Substitutions in a minibinder directed at ring-1,2-phenylacetyl-CoA epoxidase subunit PaaD

Target, PaaD from Pseudomonadota: MLSSDPFQLTPCHGARMSDQPAGSSTAESLRQSLRQVIDPEVGLDIVELGLVYDIRFAGNRVEVDFTMTTPSCPMSAMIEDDIRGVLAAALPPGTDIATRLVWEPPWEPSMMSGQARQHFGW

Starting minibinder, 89 residues: SSRYAEYLRRFIRRTRERFFPALLREARRRGIDVRRLRRLIREFNRRADEALRRGRFRREEIAFLRRQFFRLSLKFPDVYRNFWRNFDQ

Predicted complex (target, then binder):
Amino acid sequence: MLSSDPFQLTPCHGARMSDQPAGSSTAESLRQSLRQVIDPEVGLDIVELGLVYDIRFAGNRVEVDFTMTTPSCPMSAMIEDDIRGVLAAALPPGTDIATRLVWEPPWEPSMMSGQARQHFGW
Amino acid sequence: SSRYAEYLRRFIRRTRERFFPALLREARRRGIDVRRLRRLIREFNRRADEALRRGRFRREEIAFLRRQFFRLSLKFPDVYRNFWRNFDQ
Repeated sequence: MLSSDPFQLTPCHGARMSDQPAGSSTAESLRQSLRQVIDPEVGLDIVELGLVYDIRFAGNRVEVDFTMTTPSCPMSAMIEDDIRGVLAAALPPGTDIATRLVWEPPWEPSMMSGQARQHFGW
Repeated sequence: SSRYAEYLRRFIRRTRERFFPALLREARRRGIDVRRLRRLIREFNRRADEALRRGRFRREEIAFLRRQFFRLSLKFPDVYRNFWRNFDQ
């Protein structure tokens, strides 16, 4: 299934250099769900762009650190709302969902997936 | 309006004044094909000039300029990082 979409890769993503262990399949499944969130100005999902920096669990709370490709982009609130909606649909009712827009490390194009980088290659 | 459009104008100016010259210097140092790099730079400049003359940015133009900037950046990560580090200087 993942191999039939040129922009779908294994769960290893840009800002995070390692896959989570198999015992953390929930974080991996949430990351895959976040492929539904599209940056409309670039036309790629935020996982392919490497914009999802971290997904953490703390009790009944799920925290997502994400970033944007530019610091002045007005789309951050829309992307944040889309992330929240995708997570709410994927998690049990009553889960506390927190999203954090972070700027460290600053995003760069090398954080994109290998397939995304091939798309922009020259 | 206003703040985003001003950011985009500044981004274009800094890109032309700082990013492109640094790319060309680094490409020559590394032996990367300067002809193709110059073509990509000319495409950026043409679309940027059209938007600047009109005085407003269409969504498609913003997307093109952002994608072209990412494309140009992929072979030059240090130039990219330095550009943003010094962007407000």

The site on the target consisted largely of loops, with some helical residues, and spanned Pro40 to Val42, Met68 to Met75, Trp103 to Pro109 and Arg117 to Trp122. All structures and reported effects on binding came from computation, not from experiment. Below, target residues are identified as such, and all others belong to the binder.

In the starting design, helix 3 placed Phe70 in a mostly hydrophobic patch and paired Arg66 with target Glu41. Helix 1 touched target Ser72 and Pro74, helix 4 lay along target Trp107 to Pro109, and side chains from helices 2 and 3 gathered around target Trp122. Each design was made from and compared with the reference, meaning the best design so far, initially the starting sequence.

Design 1 combined Trp84→Phe in helix 4 with Asp88→Ala in the following loop and ranked worse than the reference. Neither original residue had a stable contact, whereas Phe84 rested against target Thr70, Pro71 and Pro106. Elsewhere, Arg67 lost its hydrogen bond to the backbone of target Val42, and Leu37 and Phe76 left target Trp122. These losses may have outweighed the new packing.

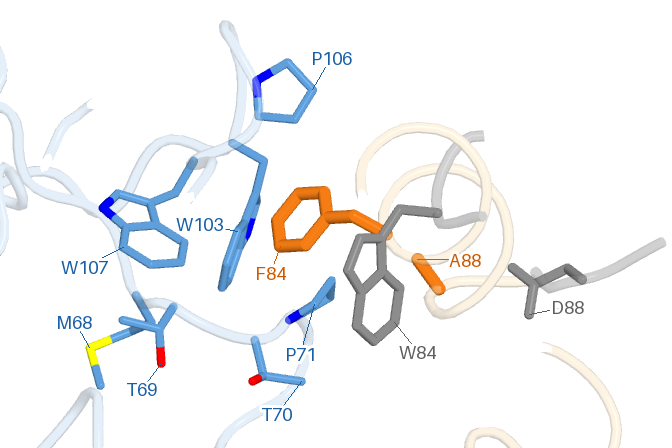
Trp84→Phe and Asp88→Ala with target Thr70, Pro71, Trp103 and Pro106, showing old side chains in gray, new ones in orange and target residues in blue. Here and below, any dashes link polar atoms that lie close in one sampled model; the discussion ignores those that don't recur across predictions.

Design 2, with Tyr7→Leu in helix 1 and Phe70→Ser in helix 3, was predicted to impair binding severely. Tyr7 had touched target Ser72, and Phe70 had sat among target Val42, Thr69, Trp107 and Pro109. The variant could not be placed reliably. A small, polar serine would probably leave that patch unfilled, although the loss of tyrosine may also have mattered.

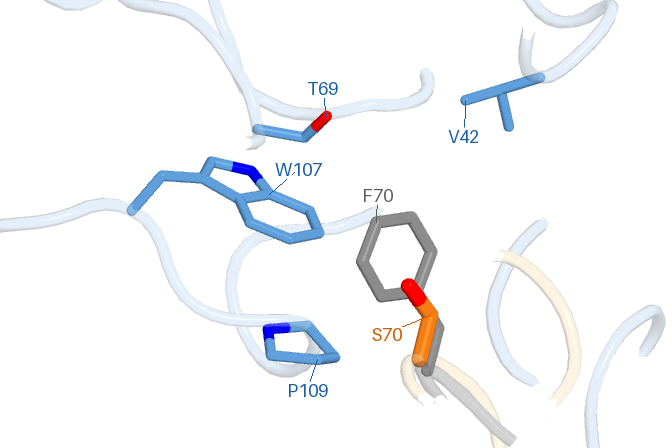
Phe70→Ser with target Val42, Thr69, Trp107 and Pro109.

Lys75→Arg in helix 3 and Asn82→Phe in helix 4 gave design 3, which ranked lower. Arginine preserved the packing against target Trp122 but not the hydrogen bond that lysine had made to its backbone. Contacts of Leu40, Arg71 and Leu74 with the same end of the target also thinned. Position 82 had no lasting partner before or after, so the added ring offered no evident compensation.

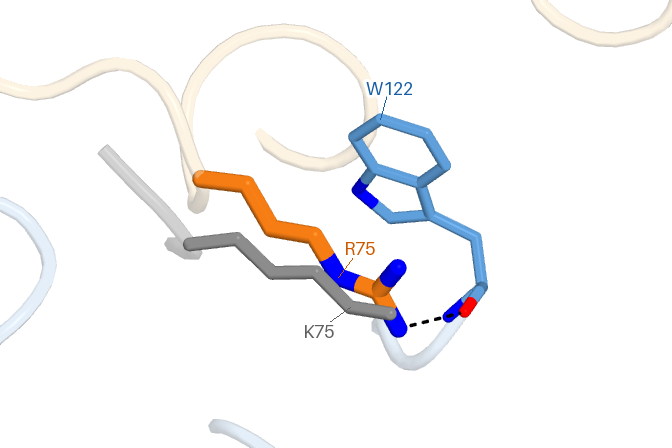
Lys75→Arg beside target Trp122.

In design 4, the helix 4 substitutions Pro77→Tyr and Tyr80→Leu were computed to be unfavorable together. Tyr77 took up packing against target Glu108 and Pro109, previously supplied by Tyr80, while Leu80 only grazed that proline. Leucine has no hydroxyl, and the hydrogen bond from position 80 to the backbone of target Trp107 disappeared. A nearby aromatic ring apparently could not replace the original tyrosine.

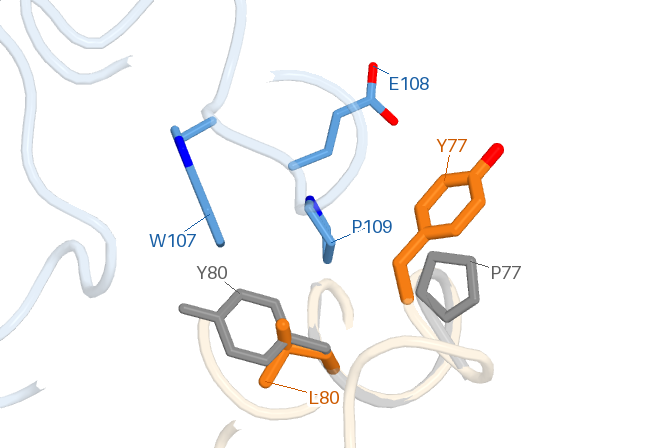
Pro77→Tyr and Tyr80→Leu with target Trp107, Glu108 and Pro109.

Design 5 carried Ala63→Asn and Arg71→His, both in helix 3, and ranked about level with the reference, which was retained. Asn63 formed hydrogen bonds to the backbone of target Pro40 and Glu41. His71 gave up arginine's contacts with target Phe120 but still packed against and hydrogen-bonded to target Trp122. Gains and losses plausibly cancelled.

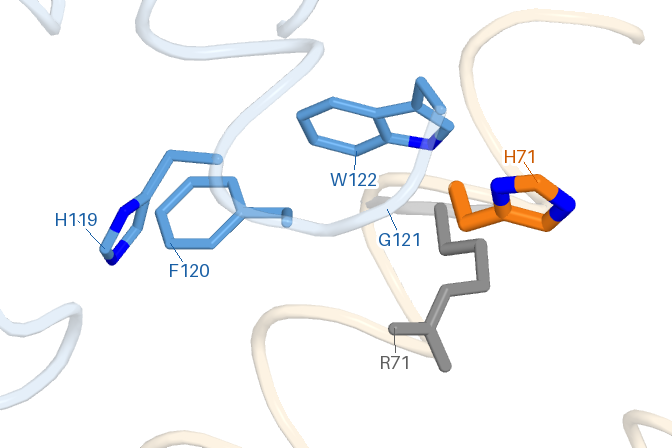
Arg71→His with target His119, Phe120, Gly121 and Trp122.

Design 6 paired Ile62→Met in helix 3 with Phe76→Met in the next loop and was predicted to diminish binding. Ile62 had leaned on target Glu41, and Phe76 on target Trp122. Met62 scarcely reached its partner, and Met76 kept no consistent contact. Flexible methionines may have held these surfaces less well than the branched and aromatic side chains did.

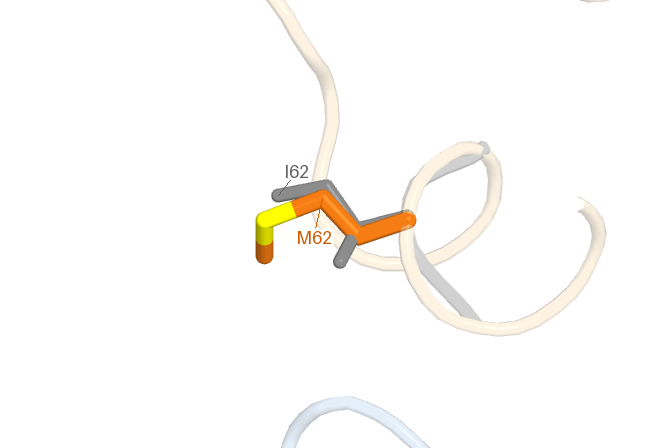
Ile62→Met in the binder.

For design 7, Asp33→Ser in a loop and Ile62→Val left the ranking essentially unchanged, and neither was carried forward. Position 33 only brushed target Trp122 with either side chain. Valine maintained the packing against target Glu41, suggesting that a smaller β-branched residue was sufficient at position 62.

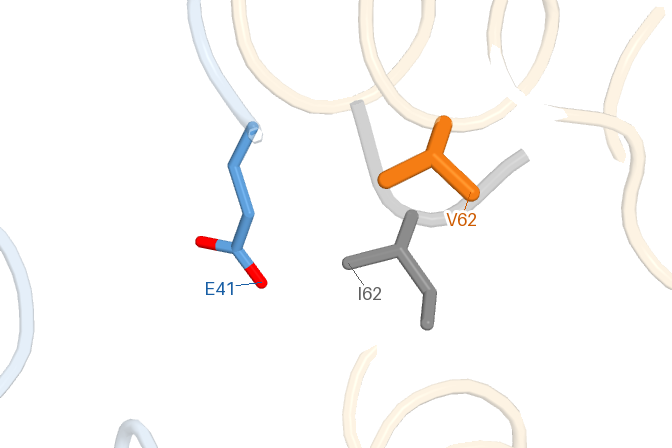
Ile62→Val beside target Glu41.

Design 8, containing Ile62→Asp and Lys75→Arg, ranked far lower. No dependable model of the complex emerged. Aspartate would put a negative charge where isoleucine had rested against target Glu41, making repulsion a reasonable explanation. Arg75 had also lacked the backbone hydrogen bond to target Trp122 in design 3, so both substitutions may have contributed.

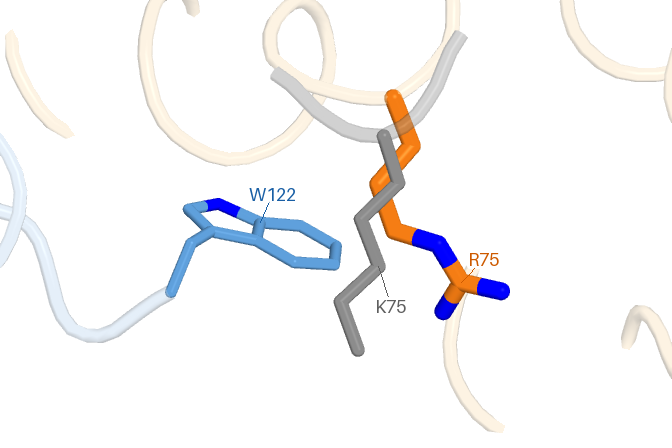
Lys75→Arg with target Trp122.

Leu74→Met in helix 3 and Tyr80→His, in design 9, were computed to be roughly neutral and were not adopted. Met74 retained leucine's contacts with target Pro109 and Arg117, though not with target Phe120. His80 still packed against target Pro109 without bonding to the backbone of target Trp107. That hydrogen bond thus seemed dispensable in this pairing, perhaps because a ring remained at position 80.

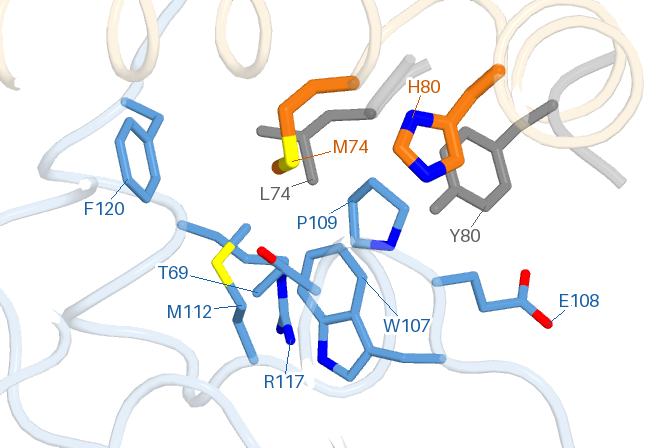
Leu74→Met and Tyr80→His with target Trp107, Pro109, Arg117 and Phe120.

Design 10 introduced Arg66→Val and Leu74→Pro into helix 3 and ranked worse. Its position on the target was uncertain. Valine could reproduce neither the salt bridge from Arg66 to target Glu41 nor the hydrogen bond to target Thr69. Proline, which lacks a backbone amide hydrogen, may also have distorted the helix where Leu74 had met target Pro109, Arg117 and Phe120.

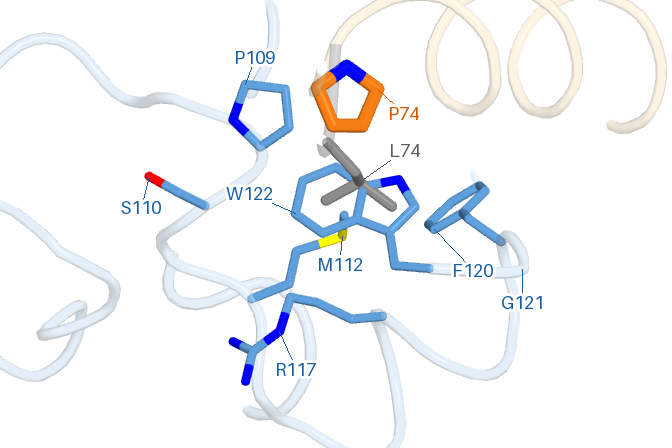
Leu74→Pro with target Pro109, Arg117, Phe120 and Trp122.

With Leu72→Phe in helix 3 and Tyr80→Glu, design 11 was computed to be strongly unfavorable. Leu72 had made only glancing contact with target Trp122, and the new contacts could not be established. Glutamate at position 80 removed the ring lying against target Pro109 and would bring a like charge near target Glu108. This was a plausible cause, though crowding by Phe72 was not excluded.

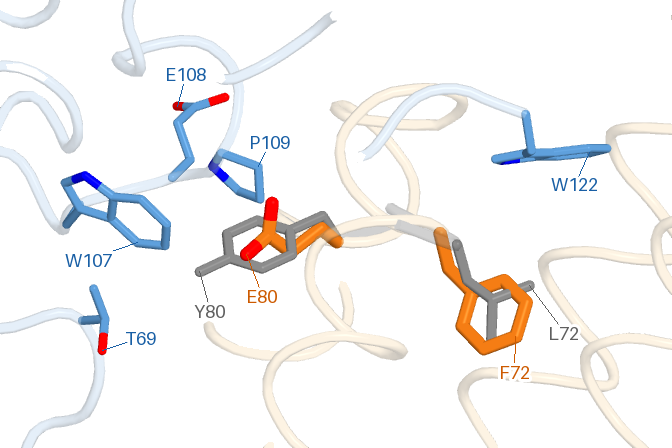
Leu72→Phe and Tyr80→Glu with target Trp107, Glu108, Pro109 and Trp122.

Design 12 altered helix 1 through Tyr4→Ile and Tyr7→Asn and was predicted to diminish binding sharply. Both tyrosines had contacted target Ser72, and Tyr4 also lay against target Pro74. Without them, no well-defined binding arrangement was found. Their rings may have anchored or shaped helix 1 more than these modest contacts suggested.

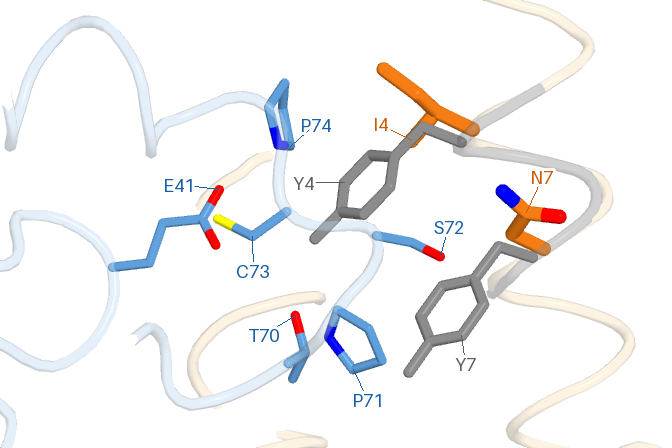
Tyr4→Ile and Tyr7→Asn with target Glu41 and Thr70 to Pro74.

Design 13, bearing Phe70→Thr and Arg71→Trp, ranked far worse. Threonine withdrew the ring from the patch around target Val42, Trp107 and Pro109, while bulky tryptophan replaced an arginine bonded to the backbone of target Phe120. No trustworthy placement resulted. Together with design 2, this hinted that position 70 needed a large nonpolar side chain, although neither design changed it alone.

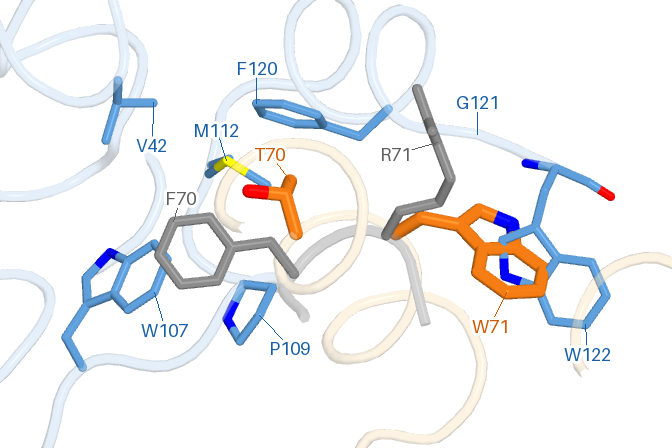
Phe70→Thr and Arg71→Trp with target Val42, Trp107, Pro109, Phe120 and Trp122.

In design 14, Tyr7→Thr and Tyr80→Gln were predicted to impair binding greatly. The tyrosines had engaged separate regions, at target Ser72 and at target Trp107 to Pro109. The variant's geometry remained unresolved, but exchanging both rings for smaller polar groups may have loosened helices 1 and 4 from the target at once.

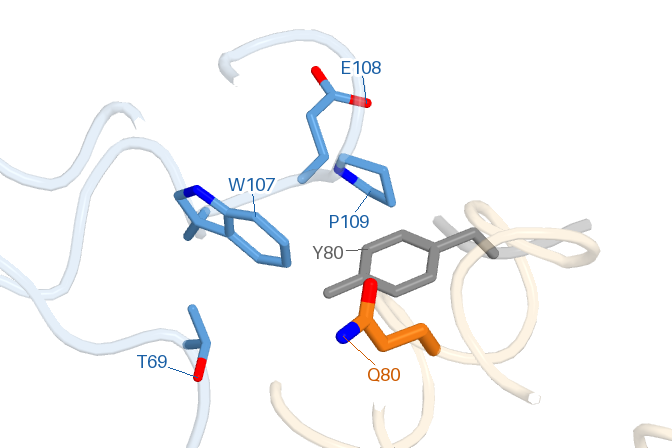
Tyr80→Gln with target Thr69, Trp107, Glu108 and Pro109.

Design 15 combined Arg71→Glu with Trp84→Phe and ranked higher, becoming the reference. Phe84 settled against target Thr70, Pro71, Trp103 and Pro106, whose proline and indole rings suit an aromatic partner. Glu71 lost arginine's hold on target Phe120 and only skimmed target Trp122, which Arg36, Leu37 and Leu40 also released. The binder shifted, and helix 1 engaged more closely: Arg3 met target Pro74, Phe11 met target Thr70, and Tyr7 hydrogen-bonded to the backbone of target Pro71. Because Phe84 had packed similarly in the lower-ranked design 1, any benefit from it apparently depended on context, such as the change at position 71 or the retention of Asp88.

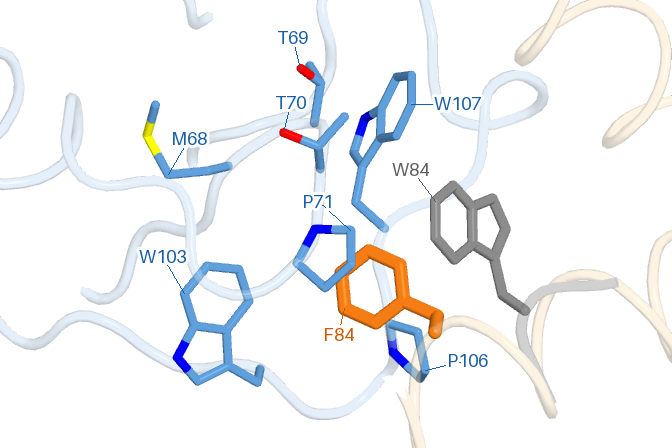
Trp84→Phe with target Thr70, Pro71, Trp103 and Pro106.

Design 16 applied Tyr7→Phe and Phe84→Leu to this new reference and was computed to be highly unfavorable. Tyr7 had by then lain along target Pro71 to Pro74, with hydrogen bonds to target Thr70 and the backbone of target Pro71. Phenylalanine lacked its hydroxyl, while Leu84 offered no flat face to target Trp103 and Pro106. The complex could not be modelled with confidence, and either loss might have been responsible.

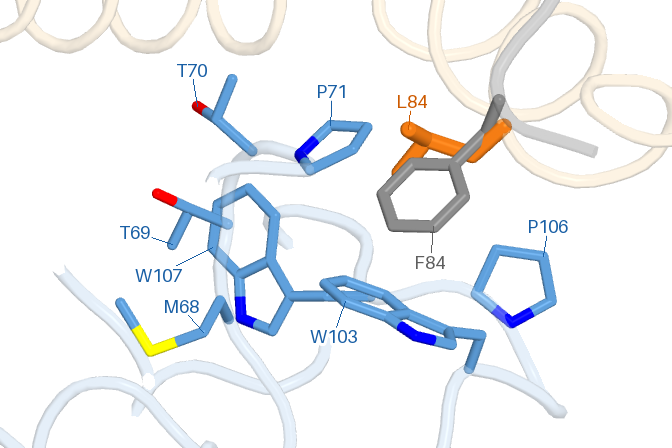
Phe84→Leu with target Thr70, Pro71, Trp103 and Pro106.

Leu8→Gln in helix 1 and Leu74→Met, in design 17, were predicted to boost binding, and both were carried forward. Leu8 had lacked a stable partner, whereas the amide of Gln8 hydrogen-bonded to target Glu41. Met74 kept contact with target Pro109 and Trp122 but left target Ser110. Phe70 gained packing against target Val42, and Glu71 against target Trp122, while Tyr4 left target Pro74 and Arg66 lost a hydrogen bond to target Thr70. The glutamine bond was an attractive explanation, but its effect was not separated from that of methionine.

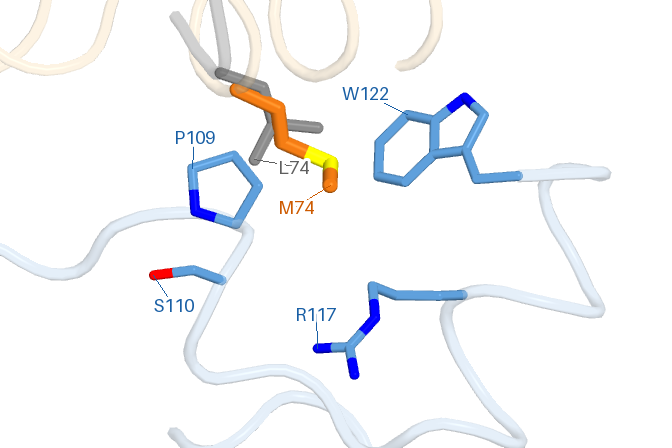
Leu74→Met with target Pro109, Ser110, Arg117 and Trp122.

Design 18 added Arg47→Ala in helix 2 and Glu61→Asp in helix 3 and ranked better than design 17, replacing it as the reference. Neither position made persistent contact with the target before or after substitution. Tyr4 regained its packing against target Pro74, but the contacts did not clearly explain the result.

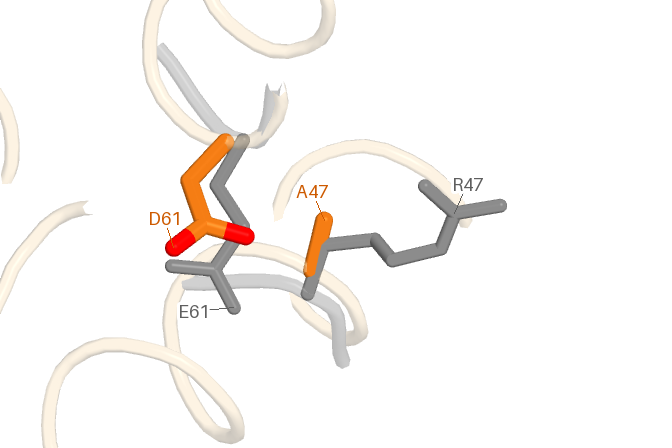
Arg47→Ala and Glu61→Asp in the binder.

Design 18 was the best overall and ranked far higher than the starting design, with a confidently predicted interface. It carried Leu8→Gln, Arg47→Ala, Glu61→Asp, Arg71→Glu, Leu74→Met and Trp84→Phe.

Final sequence: SSRYAEYQRRFIRRTRERFFPALLREARRRGIDVRRLRRLIREFNRAADEALRRGRFRREDIAFLRRQFFELSMKFPDVYRNFFRNFDQ

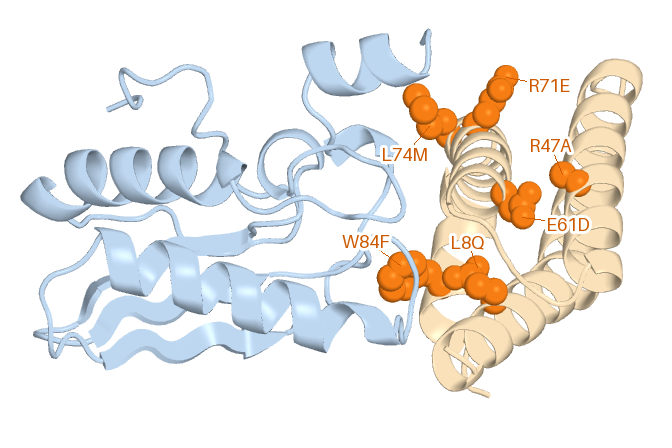
The final complex, with the target in pale blue, the binder in pale orange and side chains that differ from the start as orange spheres.

Overall, the predictions favored aromatic side chains against the target's prolines and tryptophans, although all substitutions were paired and individual roles remained inferences. Phe70 occupied the patch formed by target Val42, Thr69, Trp107, Pro109, Phe120 and Trp122. Tyr80 covered target Trp107 to Pro109, and Phe84, in the shifted arrangement, lay against target Pro71, Trp103 and Pro106. Tyr4 and Tyr7 supplied both rings and hydrogen bonds from helix 1. Around these, the preferred model surrounded target Glu41 with donors from Tyr4, Gln8 and Arg66, paired Arg81 with target Glu108 and Arg85 with target Glu104, and bonded Asp88 to target Ser72. Isoleucine or valine suited position 62, and leucine or methionine suited position 74, whereas packing of helix 2 against target Trp122 could be surrendered.

The predictions disfavored designs with small polar residues at position 70, nonaromatic residues at position 80, or replacements for Tyr7. They also weighed against those that exchanged Lys75 for arginine, combined the loss of Arg66 with a proline in helix 3, or placed acidic side chains at positions 62 and 80, next to target Glu41 and Glu108.